Side-chain swaps in a nanobody against an Hpt domain

The target was an Hpt domain-containing protein from a Leptospiraceae bacterium.

Target sequence: MGDLTSIIDPVKMEELRKLGGDTNEFLLELLNNYQSRFAELITEIEGHHNAGNLDGLRRSVHSLKGATVSLGLLNISRIIKDLDAEVKQANVDNVETSIKAMRDLEPELLELIAALQ

Starting nanobody (numbered sequentially, like the target): QVQLVESGGGLVQAGGSLRLSCAASGRTISTDAVGWFRQAPGKEREFVAAIRGRGGRTYYADSVKGRFTISRDNAKNTVYLQMNSLKPEDTAVYYCAALVVRTTPDGMELYQFYWGQGTQVTVSS

Computed backbone of the complex, before any changes:
């Protein structure tokens, strides 16, 4: 297995692997569920932003933050943590930039999933 | 907030049996993943057994397969580890761990990991 410590927290990864019996099957299930919903939620965040729906934006950003952080996904977490703090203060200036940055990280997420097959 | 409490540890002679319990409070964990880990003095913590709520699959470390059985009682919100044919090398502090899955209104899953305090198992020759 390649060095994935720049993508996912190795402590979180090992804990999830161990509960799946020292195989990648369970961790892959969790990451596949995340990857599928990640793309959909990004689109929903974009929709809320474009509609000026600040309440929907805050909720969806916070949900993505929680899921991302709980799986230990390092690079997406850095972006979504900042965005969550900004939208809490009704600062929407960086929403489009943050969406693009997170979308640009989807190949890294797919790379992680592929490496664990 | 979930709290995990292990019980059932103790001193037993080689060849004997013990049953460990991991009782959860705060929420139902029957749909979550629950496992047992152990740590002997001076060694790294190692996986022993796990039971996944989704699918109900069980997993065992090679060193305990055939001797240990993990199970759950959903009514009591408790996971058990039945340990038979115990050997001195099974001596360790045994920890229960649970991965609790929550779903947000937006359909994202949150994963929260909890550890129990540990219970000592000592197997004498």

All structures and binding effects here were predicted by computer, so none should be taken as a laboratory result.

1. The predicted outcome of Y59I+L110T was a gain in binding. In the nanobody's CDR2, Tyr59 had rested against target Gly20 and Gly21, while Ile59 reached only Gly20. In CDR3, Thr110 sat against target Gly66 just as Leu110 had. These contacts did not explain the gain, and neither swap could be credited alone. Both were kept, making this the current lead.

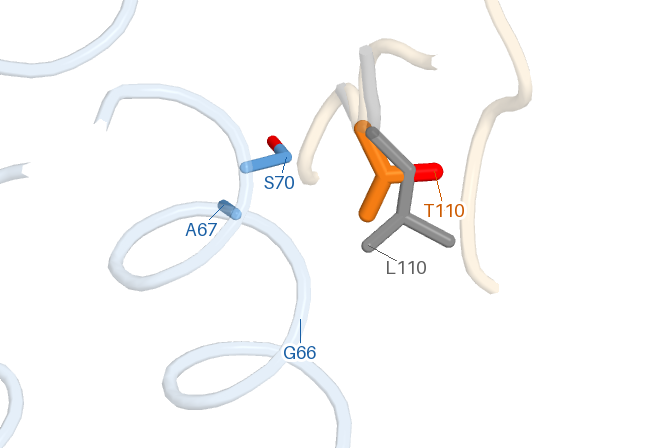
L110T near target Gly66, Ala67 and Ser70, with the old side chain in gray, the new one in orange and target residues in blue. Dashes in these pictures mark polar contacts in a single prediction; the discussion ignores those that don't recur across predictions.

2. For V34Y+F113R, the computed verdict was strongly detrimental. CDR1 Val34 had only grazed target Leu19, and Tyr34 made no lasting contact. In CDR3, Phe113 had covered target Glu15, Leu16 and Leu19. Arg113 traded the leucines for a salt bridge to Glu15 and a hydrogen bond to the Ser70 backbone, but lay beside the like-charged Lys12. Either that trade or a bulky tyrosine disturbing the nanobody's fold could have been responsible. The lead stayed.

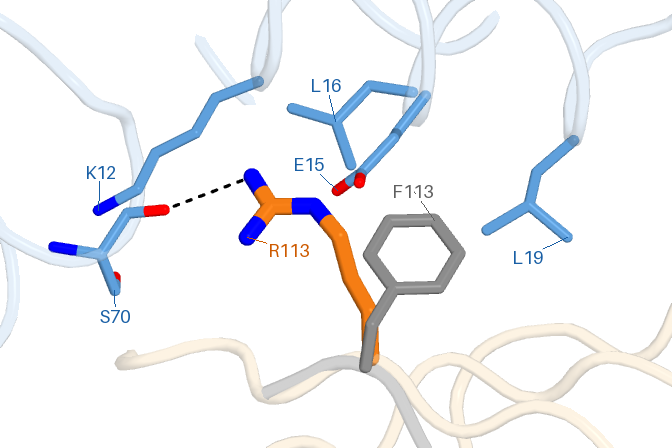
F113R with target Lys12, Glu15, Leu16, Leu19 and Ser70.

3. The I59V variant was predicted to bind about as well as the current lead. The shorter valine touched target Gly20 and Gly21, where isoleucine had touched only Gly20. This CDR2 position seemed indifferent to one carbon more or less, and Ile59 was retained.

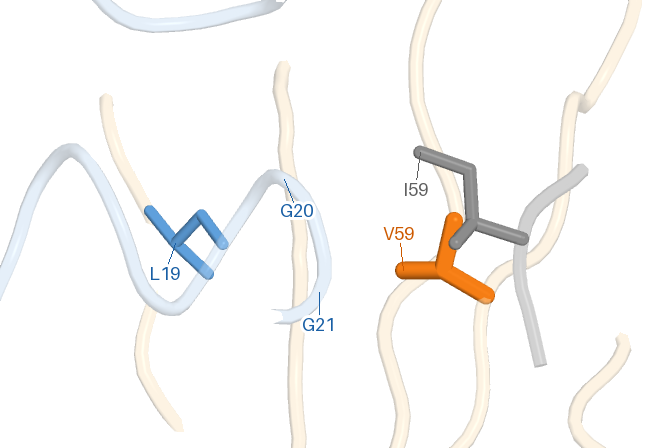
I59V with target Leu19, Gly20 and Gly21.

4. With Y111R+F113Y, predicted binding deteriorated sharply. CDR3 Tyr111 had lain against target Leu30, Ser70 and Leu71, with a backbone hydrogen bond to Ser70, and Phe113 against Glu15, Leu16 and Leu19. The variant could not be placed reliably on the target, so its contacts were unknown. Adding charge and polarity to these leucine-rich surfaces was a plausible cause. Both swaps were dropped.

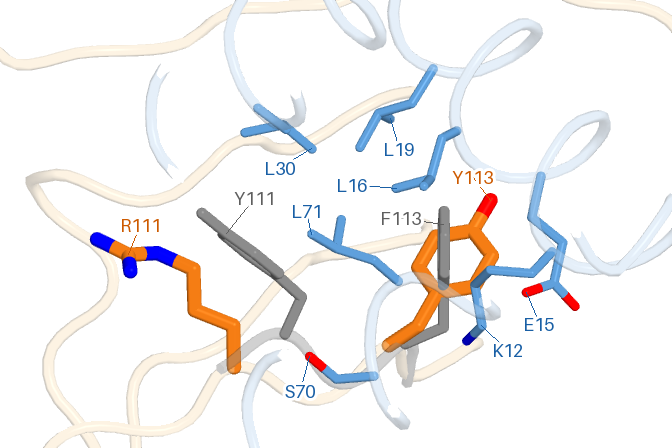
F113Y and Y111R laid onto the earlier design's pose, with target Lys12, Glu15, Leu16, Leu19, Leu30, Ser70 and Leu71.

5. L99A+D106I, both in CDR3, led to a loss of predicted binding. Ala99 still touched target Phe26 but no longer reached Leu16. Ile106 preserved the backbone hydrogen bond to target Arg37 and escaped the like-charged Glu44, yet gave up Asp106's hydrogen bond to Ser63 and its contacts with Arg59 and Ser60. Lost hydrophobic contact, lost polar contact or both may have mattered. Neither swap was kept.

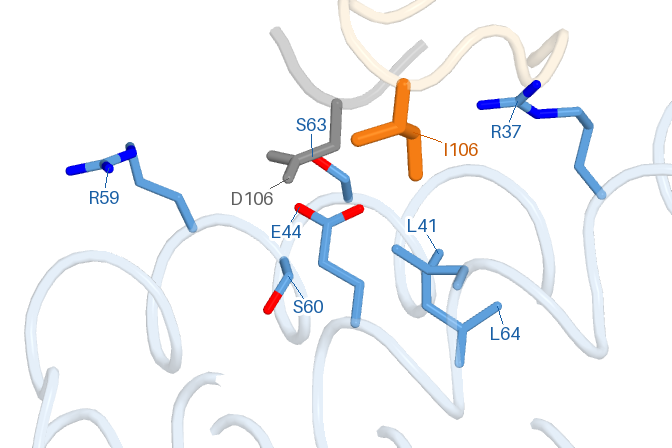
D106I with target Arg37, Leu41, Glu44, Arg59, Ser60, Ser63 and Leu64.

6. V34M+Y111R came out as heavily detrimental in the model. The nanobody's Met34 only brushed target Leu19, as valine had. Arg111 held on to target Leu30 and the backbone hydrogen bond to Ser70 but lost the tyrosine's packing against Ser70 and Leu71. This suggested that a ring suited the patch better, although both swapped positions had already featured in poor variants. The lead was unchanged.

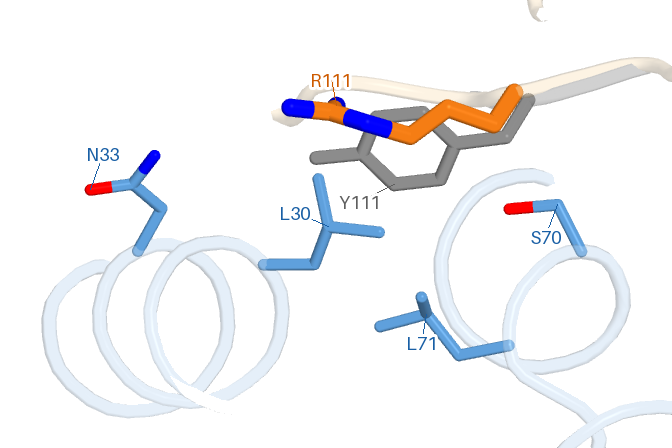
Y111R with target Leu30, Asn33, Ser70 and Leu71.

7. The T104S+M108E variant was modelled as a much worse binder than the current lead. In CDR3, Thr104 had hydrogen-bonded to target Ser63, and Met108 had nestled among target Tyr34, Arg37, Leu41, Ser63 and Ala67. No trustworthy complex emerged for the variant. Burying a carboxylate in methionine's partly hydrophobic site was the likelier problem, but threonine's lost methyl could also have counted. The pair was discarded.

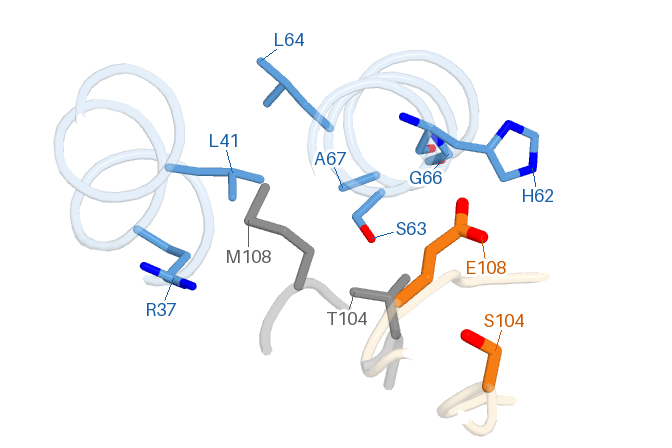
M108E and T104S laid onto the earlier design's pose, with target Arg37, Leu41, His62, Ser63, Leu64, Gly66 and Ala67.

8. The takeaway for R52S+R54S was that predicted binding fell steeply. CDR2 Arg52 had leaned on target Phe26 and formed a salt bridge with Glu29, whereas Ser52 hardly reached Glu29. Ser54 gained a backbone hydrogen bond to that glutamate, where Arg54 had made no stable contact. Removing positive charge opposite an acidic stretch probably outweighed the new bond, and both arginines stayed.

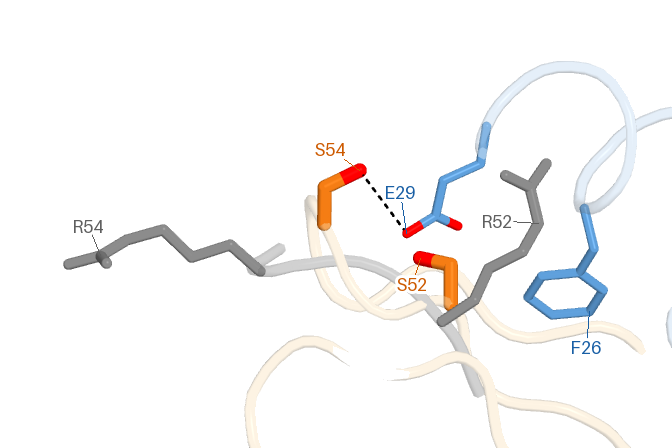
R52S and R54S with target Phe26 and Glu29, the old binder laid onto the new pose.

9. The computed result of L99F+T110Q was a large loss of binding. In CDR3, Phe99 added target Leu19 and Leu30 to the leucine's contacts with Leu16 and Phe26, while Gln110 met target Gly66 as threonine had. Touching more of the target was evidently not enough. Crowding was possible, but the contacts did not show the cause. Neither swap went forward.

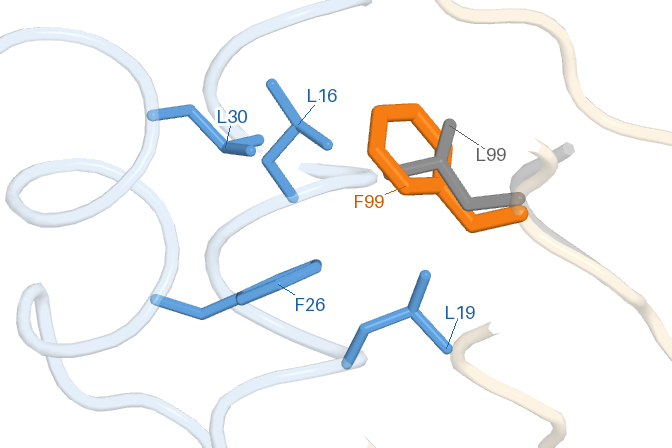
L99F with target Leu16, Leu19, Phe26 and Leu30.

10. For A97F, the model's verdict was beneficial. Ala97, at the base of CDR3, had scarcely reached target Leu19, and the phenylalanine ring settled against it. The nanobody's Arg52 and Ile59 also gained contact with Leu19, with Arg52 hydrogen-bonding to its backbone, while Ala33 and framework Phe37 lost contacts. Better enclosure of this hydrophobic side chain likely drove the gain. This became the current lead.

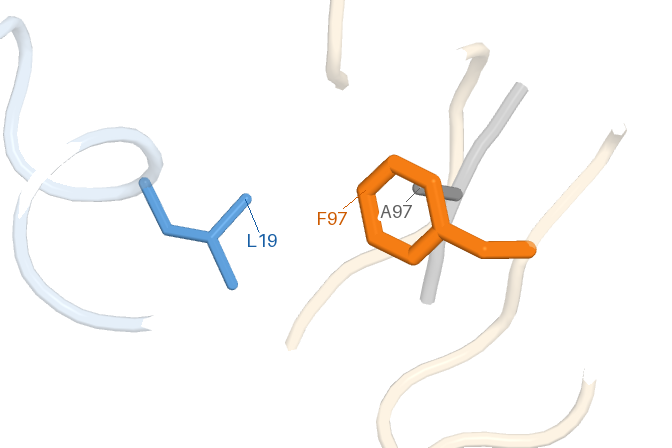
A97F with target Leu19.

11. The G107F variant was predicted to be a far weaker binder than the current lead. Like the glycine, CDR3 Phe107 only skimmed target Arg37. Nearby, Thr104 lost its hydrogen bond to target Ser63, and Asp106 its packing against target Arg59. The loop may have needed glycine's flexibility or small size to seat those neighbors, so Gly107 stayed.

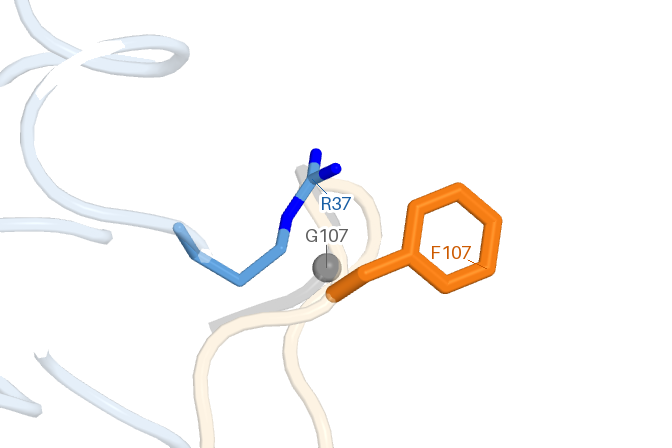
G107F with target Arg37.

12. With T104I, modelled binding dropped substantially. CDR3 Ile104 still touched target Ser63 but had no hydroxyl to hydrogen-bond with it, and the nanobody's Asp106 lost its packing against target Arg59, Ser60 and Ser63. Threonine apparently helped anchor this part of the loop, and it was retained.

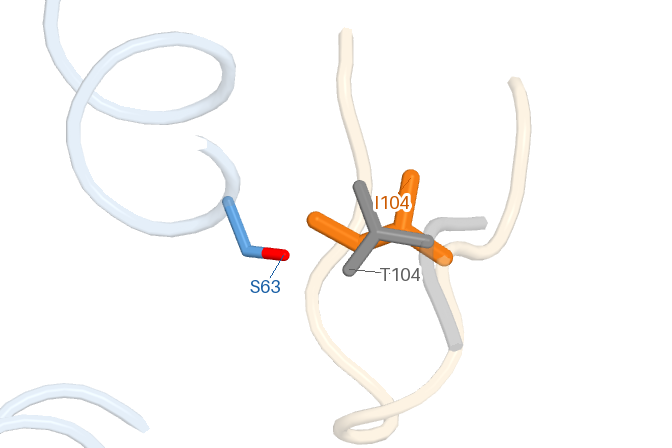
T104I with target Ser63.

13. The predicted outcome of G107D+T110D was a major loss of binding. In CDR3, Asp107 lost glycine's faint contact with target Arg37, while Asp110 left target Gly66 and Ala67 to form a salt bridge with that arginine. The nanobody shifted on the target, breaking Thr104's hydrogen bond to Ser63 and Asp106's to Arg37. The new charge pair seemed to come at the expense of the loop's fit. Both swaps were dropped.

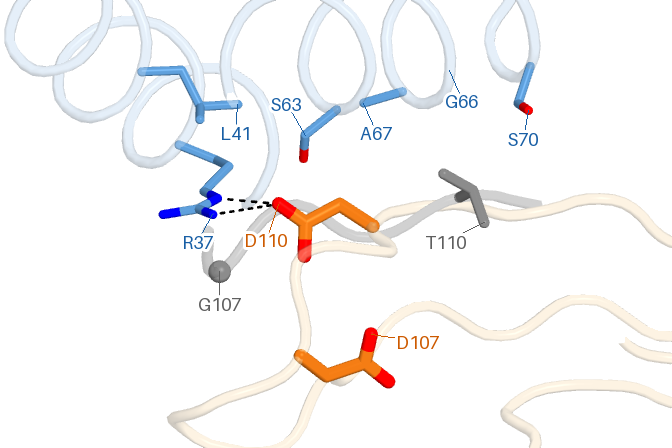
T110D and G107D with target Arg37, Leu41, Ser63, Gly66, Ala67 and Ser70.

14. D106E was judged inconsequential by the model. CDR3 Glu106 preserved the salt bridge to target Arg59 and the backbone hydrogen bond to Arg37. It lost contact with Leu41 and Ser60 and the hydrogen bond to Ser63, but also no longer sat near Glu44's negative charge. Those effects may have cancelled, and Asp106 remained.

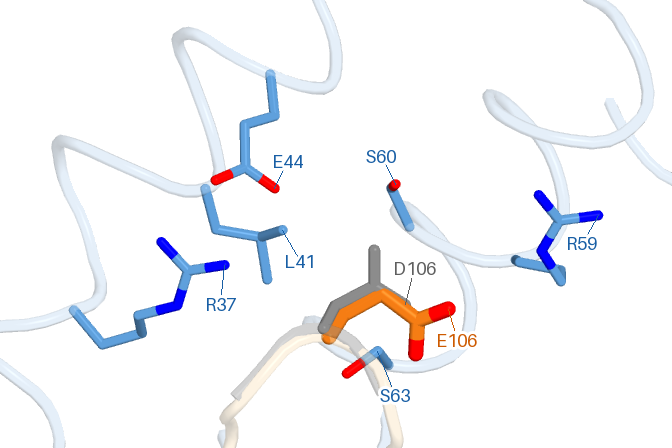
D106E with target Arg37, Leu41, Glu44, Arg59, Ser60 and Ser63.

15. The F97Y+Y111E variant was expected to bind much more poorly than the current lead. These CDR3 swaps added a hydroxyl to the ring that had met target Leu19 and put an acid where tyrosine had covered target Leu30 and Leu71. Its binding position was too uncertain to read contacts from. The result fitted a dislike of charge at nanobody position 111, though that swap was not isolated. The lead stood.

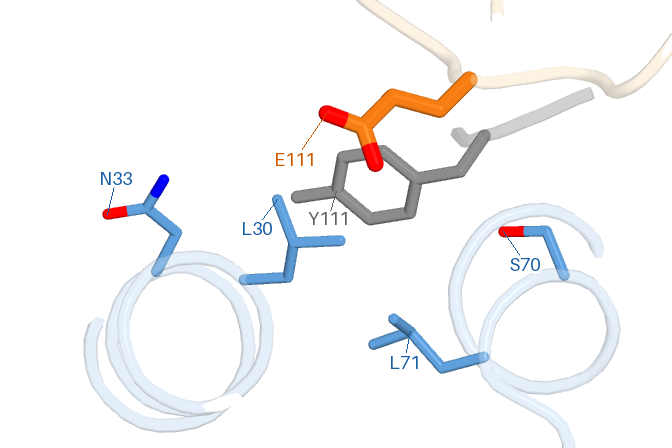
Y111E laid onto the earlier design's pose, with target Leu30, Asn33, Ser70 and Leu71.

16. With T31D+F113R, predicted binding improved. Neither threonine nor aspartate at CDR1 position 31 touched the target consistently. CDR3 Arg113 again gave up target Leu16 and Leu19, lay against Lys12, formed a salt bridge with Glu15 and hydrogen-bonded to the Ser70 backbone. Unlike in variant 2, the nanobody retained Val34 and had Phe97 covering Leu19, which may have made the trade worthwhile. An indirect effect of Asp31 could not be excluded. Both swaps entered the current lead.

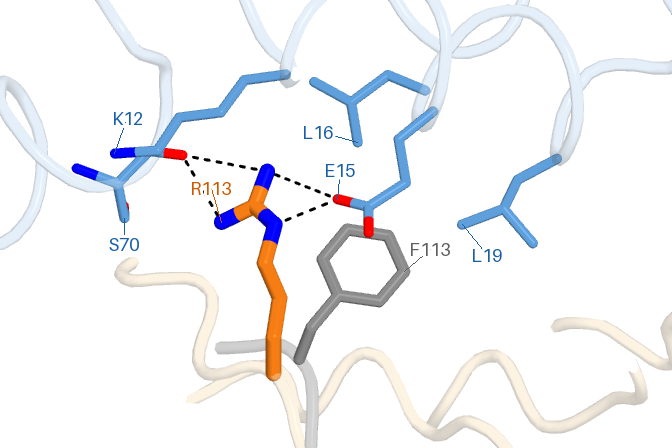
F113R with target Lys12, Glu15, Leu16, Leu19 and Ser70.

17. R52T+R113F brought a large loss of computed binding. CDR2 Thr52 still touched target Phe26 but lost the salt bridge to Glu29 and the hydrogen bond to the Leu19 backbone. CDR3 Phe113 regained target Leu19 while surrendering the bonds to Glu15 and Ser70, and the nanobody shifted. Since earlier leads had carried Phe113, losing Arg52 was probably a substantial part of the cost. Neither swap was kept.

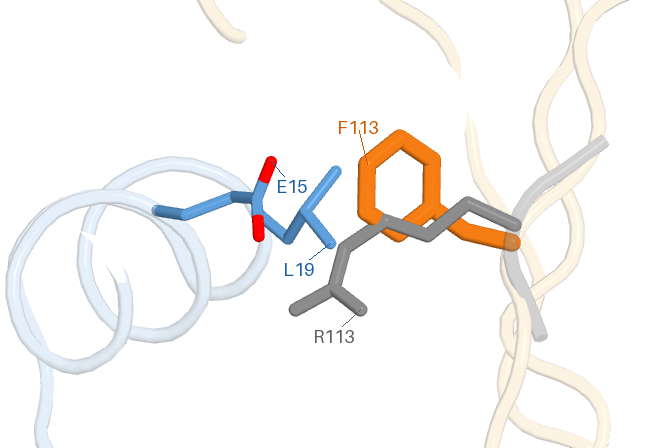
R113F with target Glu15 and Leu19, the old binder laid onto the new pose.

The best design overall was variant 16, carrying T31D+Y59I+A97F+L110T+F113R. It had a confidently modelled interface and was predicted to bind far better than the starting nanobody.

Final sequence: QVQLVESGGGLVQAGGSLRLSCAASGRTISDDAVGWFRQAPGKEREFVAAIRGRGGRTIYADSVKGRFTISRDNAKNTVYLQMNSLKPEDTAVYYCFALVVRTTPDGMETYQRYWGQGTQVTVSS

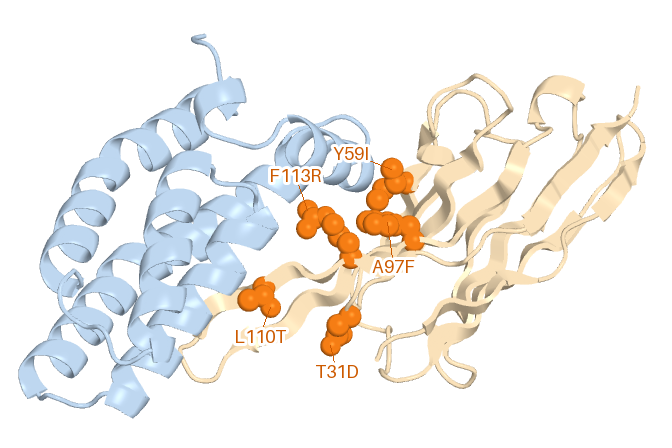
The whole final complex, with the target in pale blue, the binder in pale orange and side chains that differ from the start as orange spheres.

The predictions favored hydrophobic cover for the target's nonpolar helical surface: nanobody Phe97 against Leu19, Leu99 against Leu19 and Phe26, Tyr111 against Leu30 and Leu71, and Met108 among Tyr34, Leu41 and Ala67. They also favored arginines facing the target's glutamates, with Arg52 at Glu29, Arg57 at Glu25 (never varied) and, in the final context, Arg113 at Glu15. Around target Arg37, Arg59 and Ser63, the preferred CDR3 had threonine at 104, either acid at 106 and glycine at 107, plus a small, neutral residue at 110 against target Gly66 and Ala67.

Single swaps argued most directly against isoleucine at nanobody position 104 and a bulky ring at 107. Paired swaps, where blame was less certain, argued against charge at 108 or 111, shortening Arg52, resizing Leu99 and enlarging Val34. Extra contacts or a new salt bridge were no guarantee of better predicted binding, particularly when existing hydrogen bonds were lost.